A phenylalanine sits on a helix among charged neighbours, and it is our landmark on today's target, a CoA-binding protein. The binder is an antibody Fv, with its heavy and light chains each numbered sequentially. Every structure and outcome you will see is a computed prediction, and none comes from an experiment.

Here is the target: MSIDEKTIREFLDKKNVIAVIGVSSDPEKYGNRVFFDLLKGGYKTYAVHKDGGKINNHERYTSIKNLPEKPDVVDIVVPPNITENIVKECKDLGIEKIWMQPGSESQKAIDYCNKNNMKTLYGVCIMVEKER

And here is the starting design: VH: DVQLQESGPSLVKPSQTLSLTCSVTGDSVSRDFWSWIRKFPGNRLEYMGYVDLDGNAYYNPSLKSRISITRDTSKNQYYLDLNSVTTEDTATYYCANFFLNYWGQGTLVTVSA VL: DIVLTQSPATLSVTPGNSVSLSCRASQSVDFHVHWYQQKSHESPRLLIKYASSLMSGIPSRFRGRGRGTRFRLSINSVETEDFGMYFCQQLDKKPSTFGGGTKLEIK

The predicted pose of the binder on its target:
């Protein structure tokens, strides 16, 4: 597990643009809660979900490549097998900071990121670490 | 910072509507999701429902036909209305933010003839 | 509804000793369990989010663990300020539900 405080502060720099992957339209789902918590925290945050559309008047993009700008951090809230595909997409787009939320971790994805010099956080919740 | 204060009657008769107000300071009601929770005698907690950033409400199915949660952004308040109460609705009622890390002090509402 | 069963209902402990409080879910709720402390005449206080993430300002003697159906809150070296009620909450399945609580009291 990654618990490096320096890395956490680097990912949570207020200047970072964050993309949350797996933002369900259901406000009780973890991904939805993460997205709105980051917005409340003052982060410039984009929602990504294959279904697209809007949630509470926020655009929900269908993929990372469709975002209006390259995010600095990708925060992953999808099943581990999907995480494995997302990190490959991030590599292709030059995104180097990957945060896998609890329940989204994949050892294959972690190993892929390490091999490609992409920084990762996992095993800790972004909403909790944002409040420290 | 964020503070929540419940207000409303402490005694309500059966079959009436229980109406409570939560006054919020230190944050705007429009910038968070806001919840109602109640604690029955005997320490049983029940999550009643919440209102989201756009004013849409979501309710515990056990209360769906009787509950209304609304807000007034100009007064920085949100509200609970619980219709057709019985003595089984006697509880301490709390307002809280969505993540339940800010709670009001609670207000005891007794439903009695 | 998901039933959360907390045990024991009452736990008597001498300050300085360590304790573990149990919360069992009727079906898997993954890691989506929060823990609250409520002292007499106070509102609940969130201690731990998502099974193991300690809230800011909560002493490090509190520790949460678990996933699936079995969760525990541990308190190392209980202090007199720790006595009160402890509740677990699941927020994985609708509606969100709470356990019946464990009373931690002085022995």
């Amino acid at each position: 597990m990654s618990i490096d405080e320096k890395t956490i502060r680097e990912f949570l720099d207020k200047k970072n643009v964050i993309a949350v992957i797996g933002v369900s339209s259901d406000p009780e789902k973890y991904g939805n809660r993460v997205f709105f918590d980051l917005l409340k925290g003052g982060y410039k945050t984009y929602a990504v979900h294959k279904d697209g559309g809007k949630i509470n008047n926020h655009e929900r993009y269908t993929s990372i490549k469709n975002l209006p700008e390259k995010p600095d951090v990708v925060d992953i809230v999808v099943p581990p097998n999907i995480t494995e595909n997302i990190v490959k997409e991030c590599k292709d787009l030059g995104i180097e900071k990957i945060w896998m939320q609890p329940g989204s971790e994949s050892q294959k994805a972690i190993d892929y990121c390490n091999k490609n010099n992409m920084k990762t956080l996992y095993g800790v919740c972004i909403m909790v670490e944002k409040e420290r | 910072d964020v503070q929540l204060q419940e207000s409303g009657p402490s005694l309500v008769k059966p079959s009436q509507t229980l109406s409570l107000t939560c006054s919020v300071t230190g944050d705007s009601v429009s910038r968070d999701f806001w919840s109602w929770i109640r604690k029955f005698p005997g320490n049983r907690l029940e999550y009643m429902g919440y209102v989201d950033l756009d004013g849409n409400a979501y309710y515990n199915p056990s209360l769906k036909s009787r509950i209304s949660i609304t807000r007034d952004t100009s007064k920085n308040q949100y509200y609970l209305d619980l219709n057709s109460v019985t003595t089984e609705d006697t509880a301490t009622y709390y307002c809280a933010n969505f993540f339940l890390n800010y709670w009001g002090q609670g207000t005891l509402v007794t439903v009695s003839a | 509804d998901i039933v959360l069963t907390q045990s024991p209902a009452t736990l008597s402990v001498t300050p300085g000793n360590s304790v573990s409080l149990s919360c069992r879910a009727s079906q898997s709720v993954d890691f989506h369990v929060h823990w609250y402390q409520q002292k007499s005449h106070e509102s609940p206080r969130l201690l731990i989010k998502y099974a193991s993430s300690l809230m800011s300002g909560i002493p490090s003697r509190f520790r949460g663990r678990g996933r699936g159906t079995r969760f525990r809150l541990s308190i190392n070296s209980v202090e007199t300020e720790d006595f009160g009620m402890y509740f677990c909450q699941q927020l994985d399945k609708k509606p969100s539900t709470f356990g019946g609580g464990t009373k931690l009291e002085i022995k």

Our landmark is target F36, on the same helix as R33, D37 and K40. Just before that helix comes a loop bearing D26, P27 and E28. Each mutant is built on the best design so far and compared with it.

## Mutant 1

We begin with heavy D52->S, in CDR-H2, where the aspartate hydrogen bonds to target N56. Predicted affinity is lower. The complex has no reliable model, so we can only suspect that serine is too short to keep the bond.

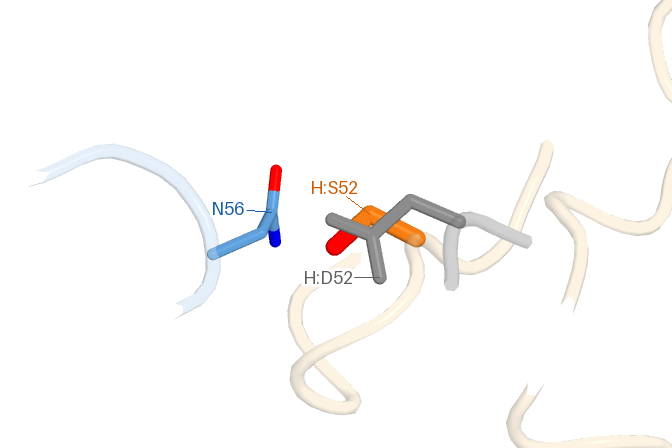
Heavy D52->S beside target N56, with the old side chain gray, the new one orange and the target's residues blue. Here and below, any dashes link polar atoms that lie close in one sampled model; the discussion ignores those that don't recur across predictions.

## Mutant 2

Next we pair heavy D32->W, in CDR-H1, with heavy Y58->L, in CDR-H2. The aspartate rests against target K40, while the tyrosine has no lasting contact. Computed binding goes down. The placement is again uncertain, and we cannot single out either edit.

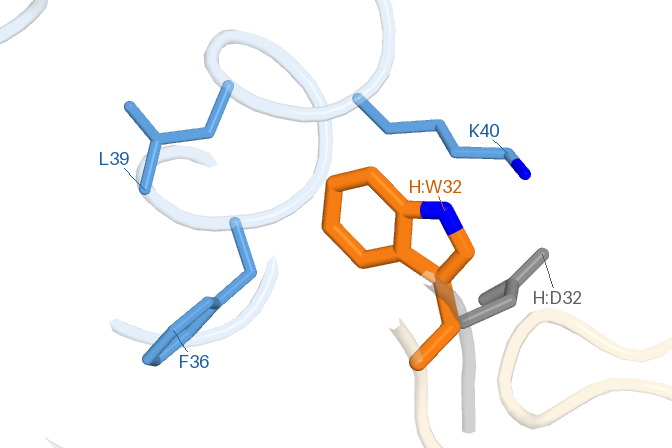
Heavy D32->W with target F36, L39 and K40.

## Mutant 3

Now take heavy D32->E with heavy Y50->K. D32 leans on target K40, and Y50, in CDR-H2, covers target P27 and E28 and hydrogen bonds to E28. This pair has lower predicted affinity, with no trustworthy structure to explain why.

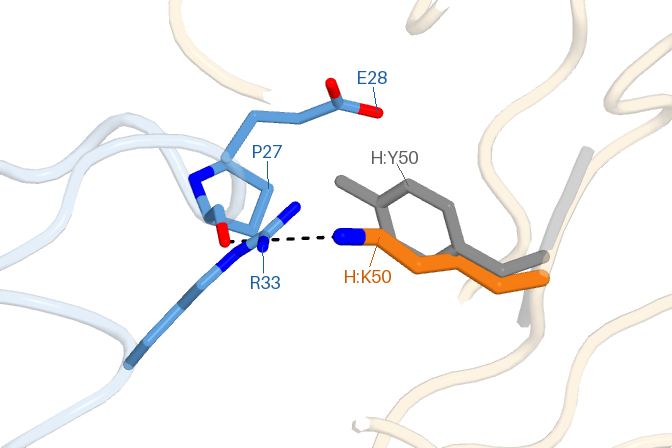
Heavy Y50->K with target P27, E28 and R33.

## Mutant 4

Here we make heavy D32->W and heavy F33->W, side by side in CDR-H1. The old residues touch target K40 and target P27 and F36, respectively. Computed binding goes up sharply, and this becomes the best design so far.

W32 reaches target F36 as well as K40, while W33 keeps both of the phenylalanine's partners. The broad rings probably bury more of this nonpolar patch, including the lysine's hydrocarbon stem. Since D32->W also appears in mutant 2, its company evidently matters.

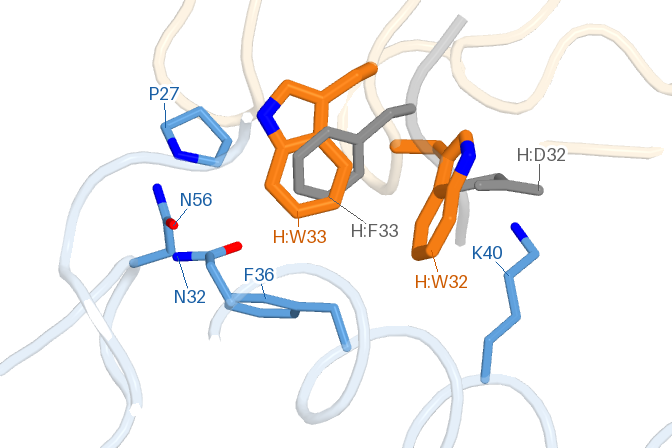
Heavy D32->W and F33->W with target P27, F36 and K40.

## Mutant 5

Heavy R31->E reverses a charge in CDR-H1, at a residue that now has no persistent target contact. Predicted affinity is higher, so we keep it. The glutamate finds no steady partner either, so contacts do not explain the gain. In the starting design R31 lies near target K40, which suggests relief of charge repulsion.

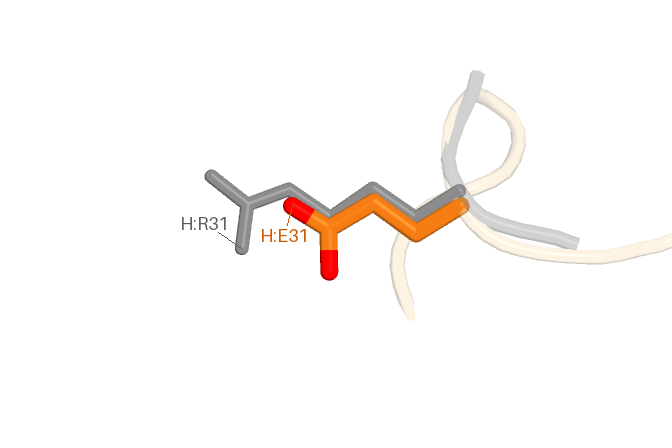
Heavy R31->E, with no target residue close enough to draw.

## Mutant 6

Over in CDR-L3, light K94->H replaces a lysine that forms salt bridges with target D26 and E28 and lies against E28. Down goes computed binding. Histidine manages only a hydrogen bond to E28. Shorter and mostly uncharged, it seems a poor match for two acids.

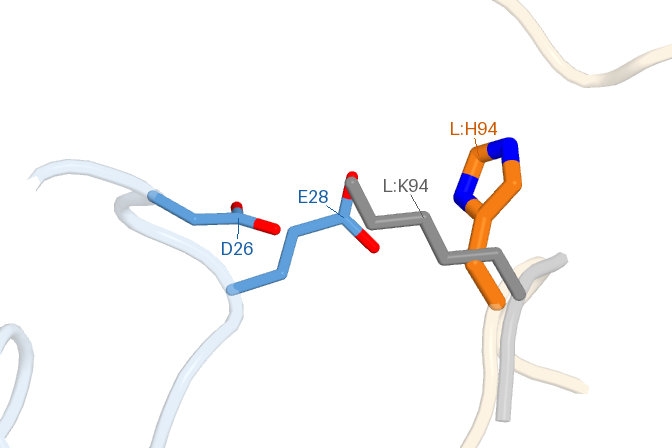
Light K94->H with target D26 and E28.

## Mutant 7

We now try heavy Y50->K and light Y50->E together. The heavy tyrosine holds target P27 and E28, and the light one, in CDR-L2, lies against target Y30 and M127. Predicted affinity is far lower, and no dependable arrangement emerges. Trading two contacting rings for charges plausibly costs packing, though we cannot divide the blame.

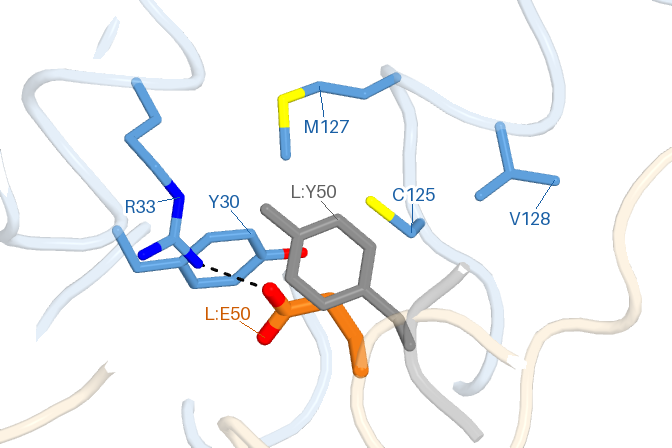
Light Y50->E with target Y30, R33 and M127.

## Mutant 8

Light Y50->H changes only the ring that touches target Y30 and M127. With this edit, computed binding goes down. Histidine keeps Y30 but loses M127, so a smaller, more polar ring appears to cover this surface less well.

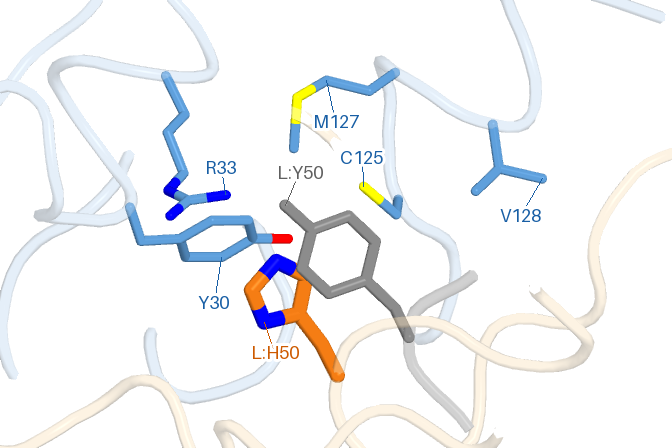
Light Y50->H with target Y30, R33 and M127.

## Mutant 9

What about heavy W32->D with heavy W33->F, restoring the starting residues? Both tryptophans touch target F36, with W32 also on K40 and W33 on P27. Predicted affinity is much lower.

F33 keeps both partners, D32 forms a salt bridge with target K40, and heavy D54 settles against target N56. But position 32 loses F36, and an exposed ion pair apparently cannot replace the larger rings.

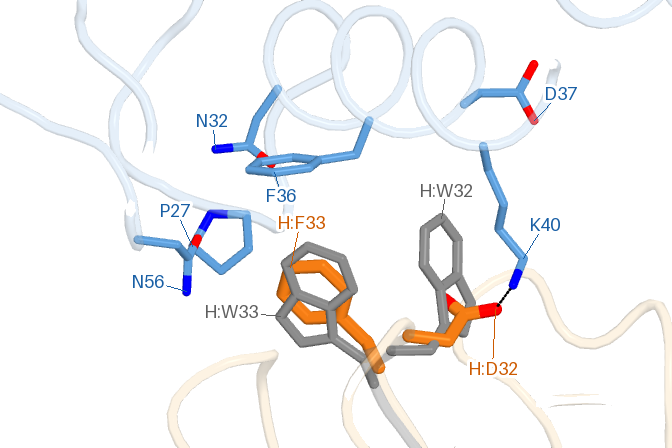
Heavy W32->D and W33->F with target P27, F36 and K40.

## Mutant 10

This time heavy W32->D comes with heavy N56->K, in CDR-H2. The tryptophan spans target F36 and K40, and the asparagine has no regular partner. Computed binding goes down steeply.

D32 again pairs with target K40, while heavy K56 stays unengaged. Target P27 gains heavy Y58 and loses heavy F98. Lost packing on F36 is a likely cause, although the second edit may contribute.

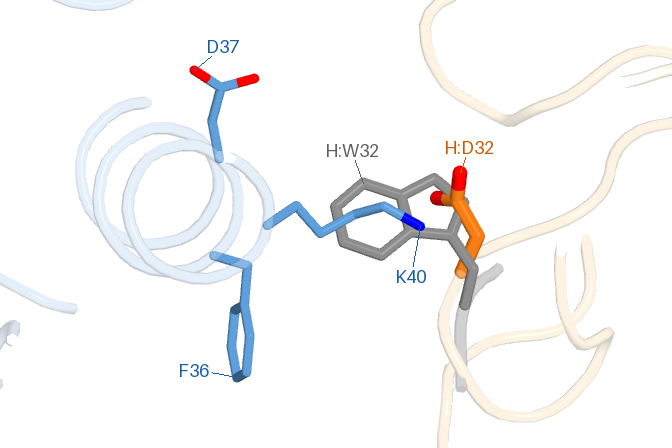
Heavy W32->D with target F36, D37 and K40.

## Mutant 11

Light K49->W is a framework edit, at a lysine that only grazes target V128. Predicted affinity comes out higher, and we carry the edit forward. Tryptophan lies against both target M127 and V128, though light S53 loses V128. These nonpolar side chains presumably suit a ring better than a charge.

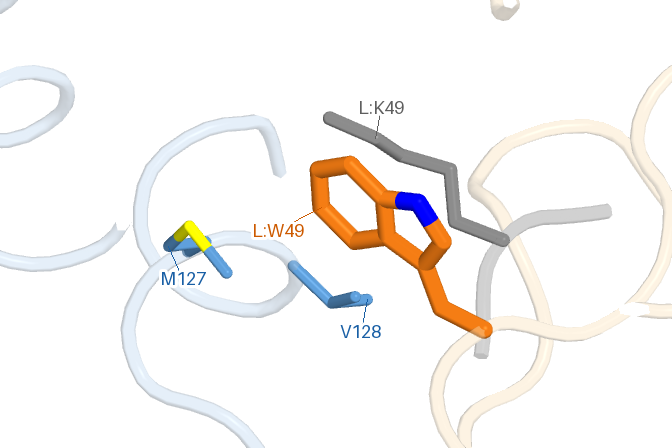
Light K49->W with target M127 and V128.

## Mutant 12

Heavy F99->Y adds a hydroxyl to a CDR-H3 ring that contacts target R33, D37 and M127. The result is lower predicted affinity. Tyrosine keeps R33 and D37 and hydrogen bonds to the backbone of R33, but loses M127. The new bond may not repay the lost packing and the cost of taking a hydroxyl out of water.

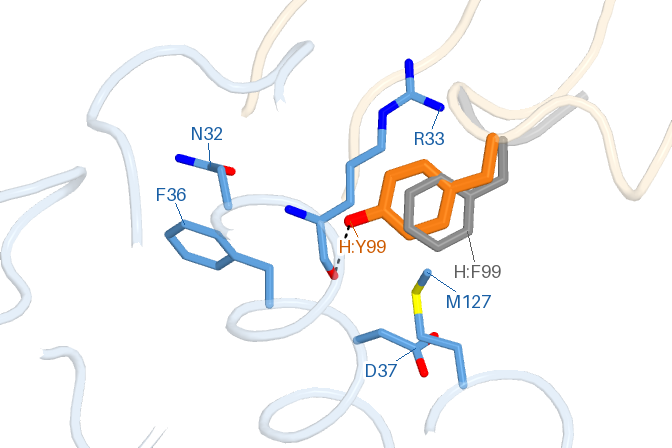
Heavy F99->Y with target R33, D37 and M127.

## Mutant 13

Consider heavy D54->E with light Y50->G. The CDR-H2 aspartate hydrogen bonds to target N56, and the tyrosine now rests on target Y30. Computed binding goes down a long way.

E54 only brushes N56, glycine holds nothing, and light K94 loses its salt bridge to target E28. Light H32 and W49 pick up target Y30, and W49 also reaches target C125, apparently without compensating. Either edit could be responsible.

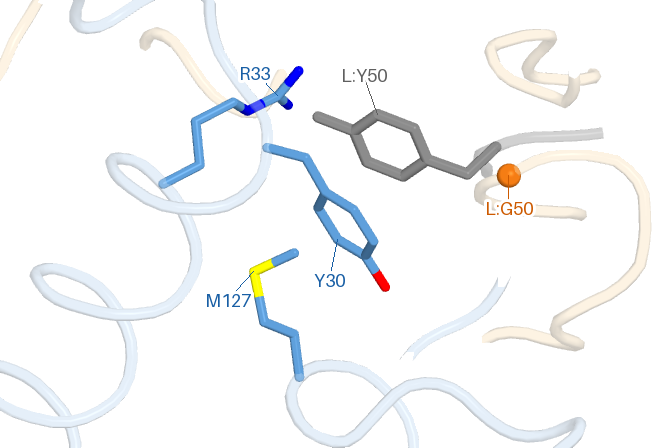
Light Y50->G with target Y30, R33 and M127.

## Mutant 14

Heavy Y50->S alters the tyrosine that covers target P27 and E28 and hydrogen bonds to E28. Predicted affinity is far lower. There is no credible structure to inspect, but serine offers a hydroxyl without the ring's reach or surface, and those probably matter here.

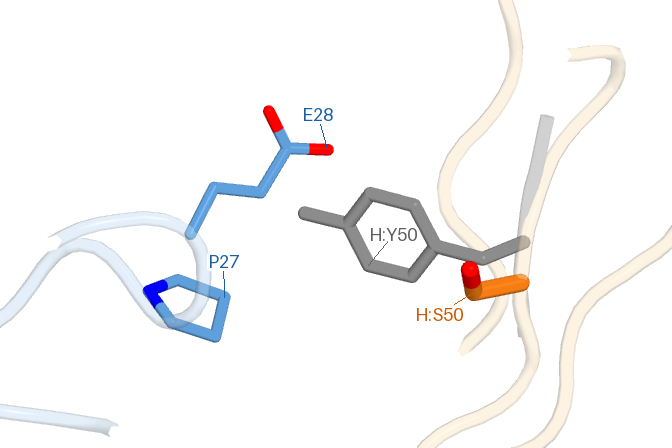
Heavy Y50->S with target P27 and E28.

## Mutant 15

Now heavy Y58->L joins light L91->E, in CDR-L3. The tyrosine has no stable contact, and the leucine just skims target E28 and R33. Computed binding goes up, and both edits enter the best design so far.

E91 forms a salt bridge with target R33, and light Y50 gains a hydrogen bond to the same arginine. Heavy L58 makes only glancing contact with target E28, and light W49 lets go of target V128. Satisfying the arginine is the likelier explanation, but neither edit is tested alone.

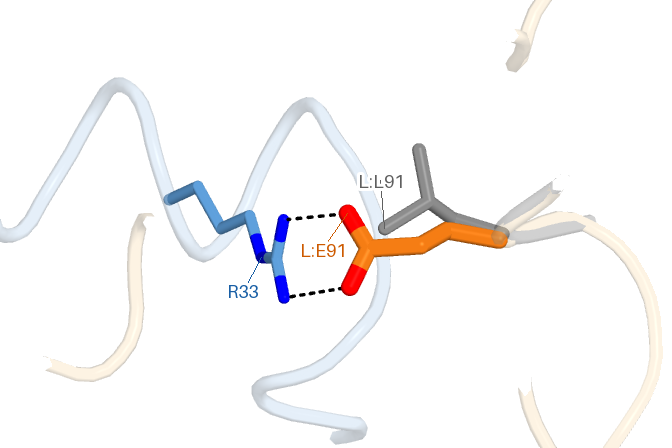
Light L91->E with target R33.

## Mutant 16

Heavy W32->E is a single edit to the ring spanning target F36 and K40. It leaves predicted affinity much lower, and the binder's position is unresolved. Together with the aspartate mutants, this suggests that an acid next to K40 is no substitute for covering F36.

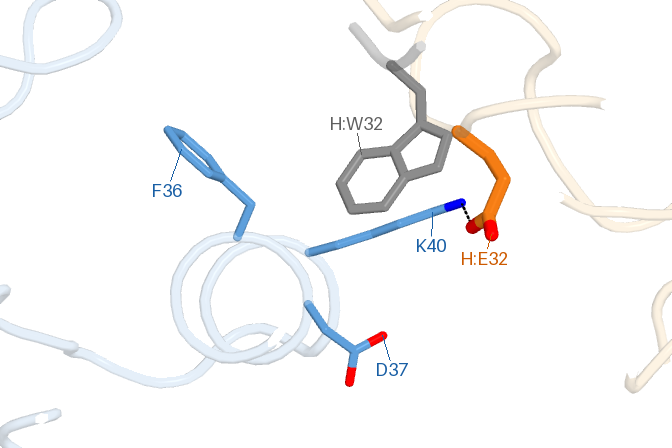
Heavy W32->E with target F36, D37 and K40.

## Mutant 17

Heavy W33->F changes the neighbouring ring, which lies on target P27 and F36. Computed binding goes down. Phenylalanine keeps P27 but loses F36, while heavy L53 loses target N56 and heavy F98 gains target R33. Phenylalanine does reach F36 in earlier designs, so tryptophan may simply span the two partners more dependably.

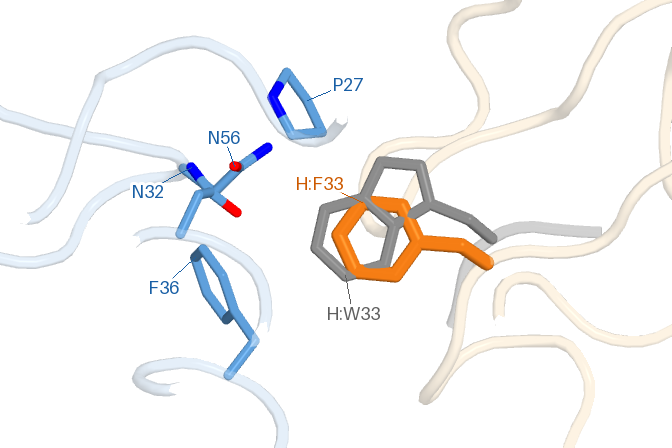
Heavy W33->F with target P27, F36 and N56.

## What this target wants

The best design overall is mutant 15, with heavy R31->E, D32->W, F33->W and Y58->L, plus light K49->W and L91->E. Its interface is modelled with confidence, and its predicted affinity is far higher than that of the start.

Here is its sequence: VH: DVQLQESGPSLVKPSQTLSLTCSVTGDSVSEWWWSWIRKFPGNRLEYMGYVDLDGNALYNPSLKSRISITRDTSKNQYYLDLNSVTTEDTATYYCANFFLNYWGQGTLVTVSA VL: DIVLTQSPATLSVTPGNSVSLSCRASQSVDFHVHWYQQKSHESPRLLIWYASSLMSGIPSRFRGRGRGTRFRLSINSVETEDFGMYFCQQEDKKPSTFGGGTKLEIK

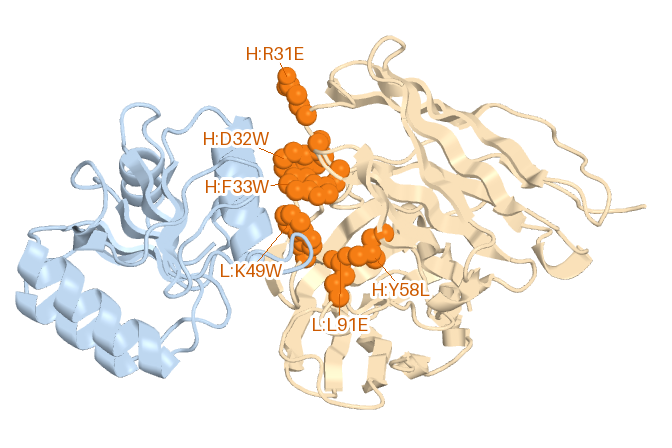
The whole final complex, with the target pale blue, the binder pale orange and the side chains that differ from the start as orange spheres.

The predictions favor broad aromatic cover: tryptophans at heavy 32 and 33 around target F36, tyrosine at heavy 50 by target E28, and tyrosine at light 50 on target Y30. Near target M127, they favor tryptophan at light 49 and phenylalanine at heavy 99.

Around those rings, they favor complementary polar groups: lysine at light 94 for target D26 and E28 and, more tentatively, glutamate at light 91 for target R33. They also prefer glutamate to arginine at heavy 31, and support keeping the aspartates at heavy 52 and 54 near target N56, though 54 is never changed alone.

Avoid shrinking the contacting rings, adding a hydroxyl at heavy 99, or putting an acid at heavy 32. In these models, a new salt bridge or hydrogen bond does not make up for the nonpolar packing it displaces at heavy 32 or 99.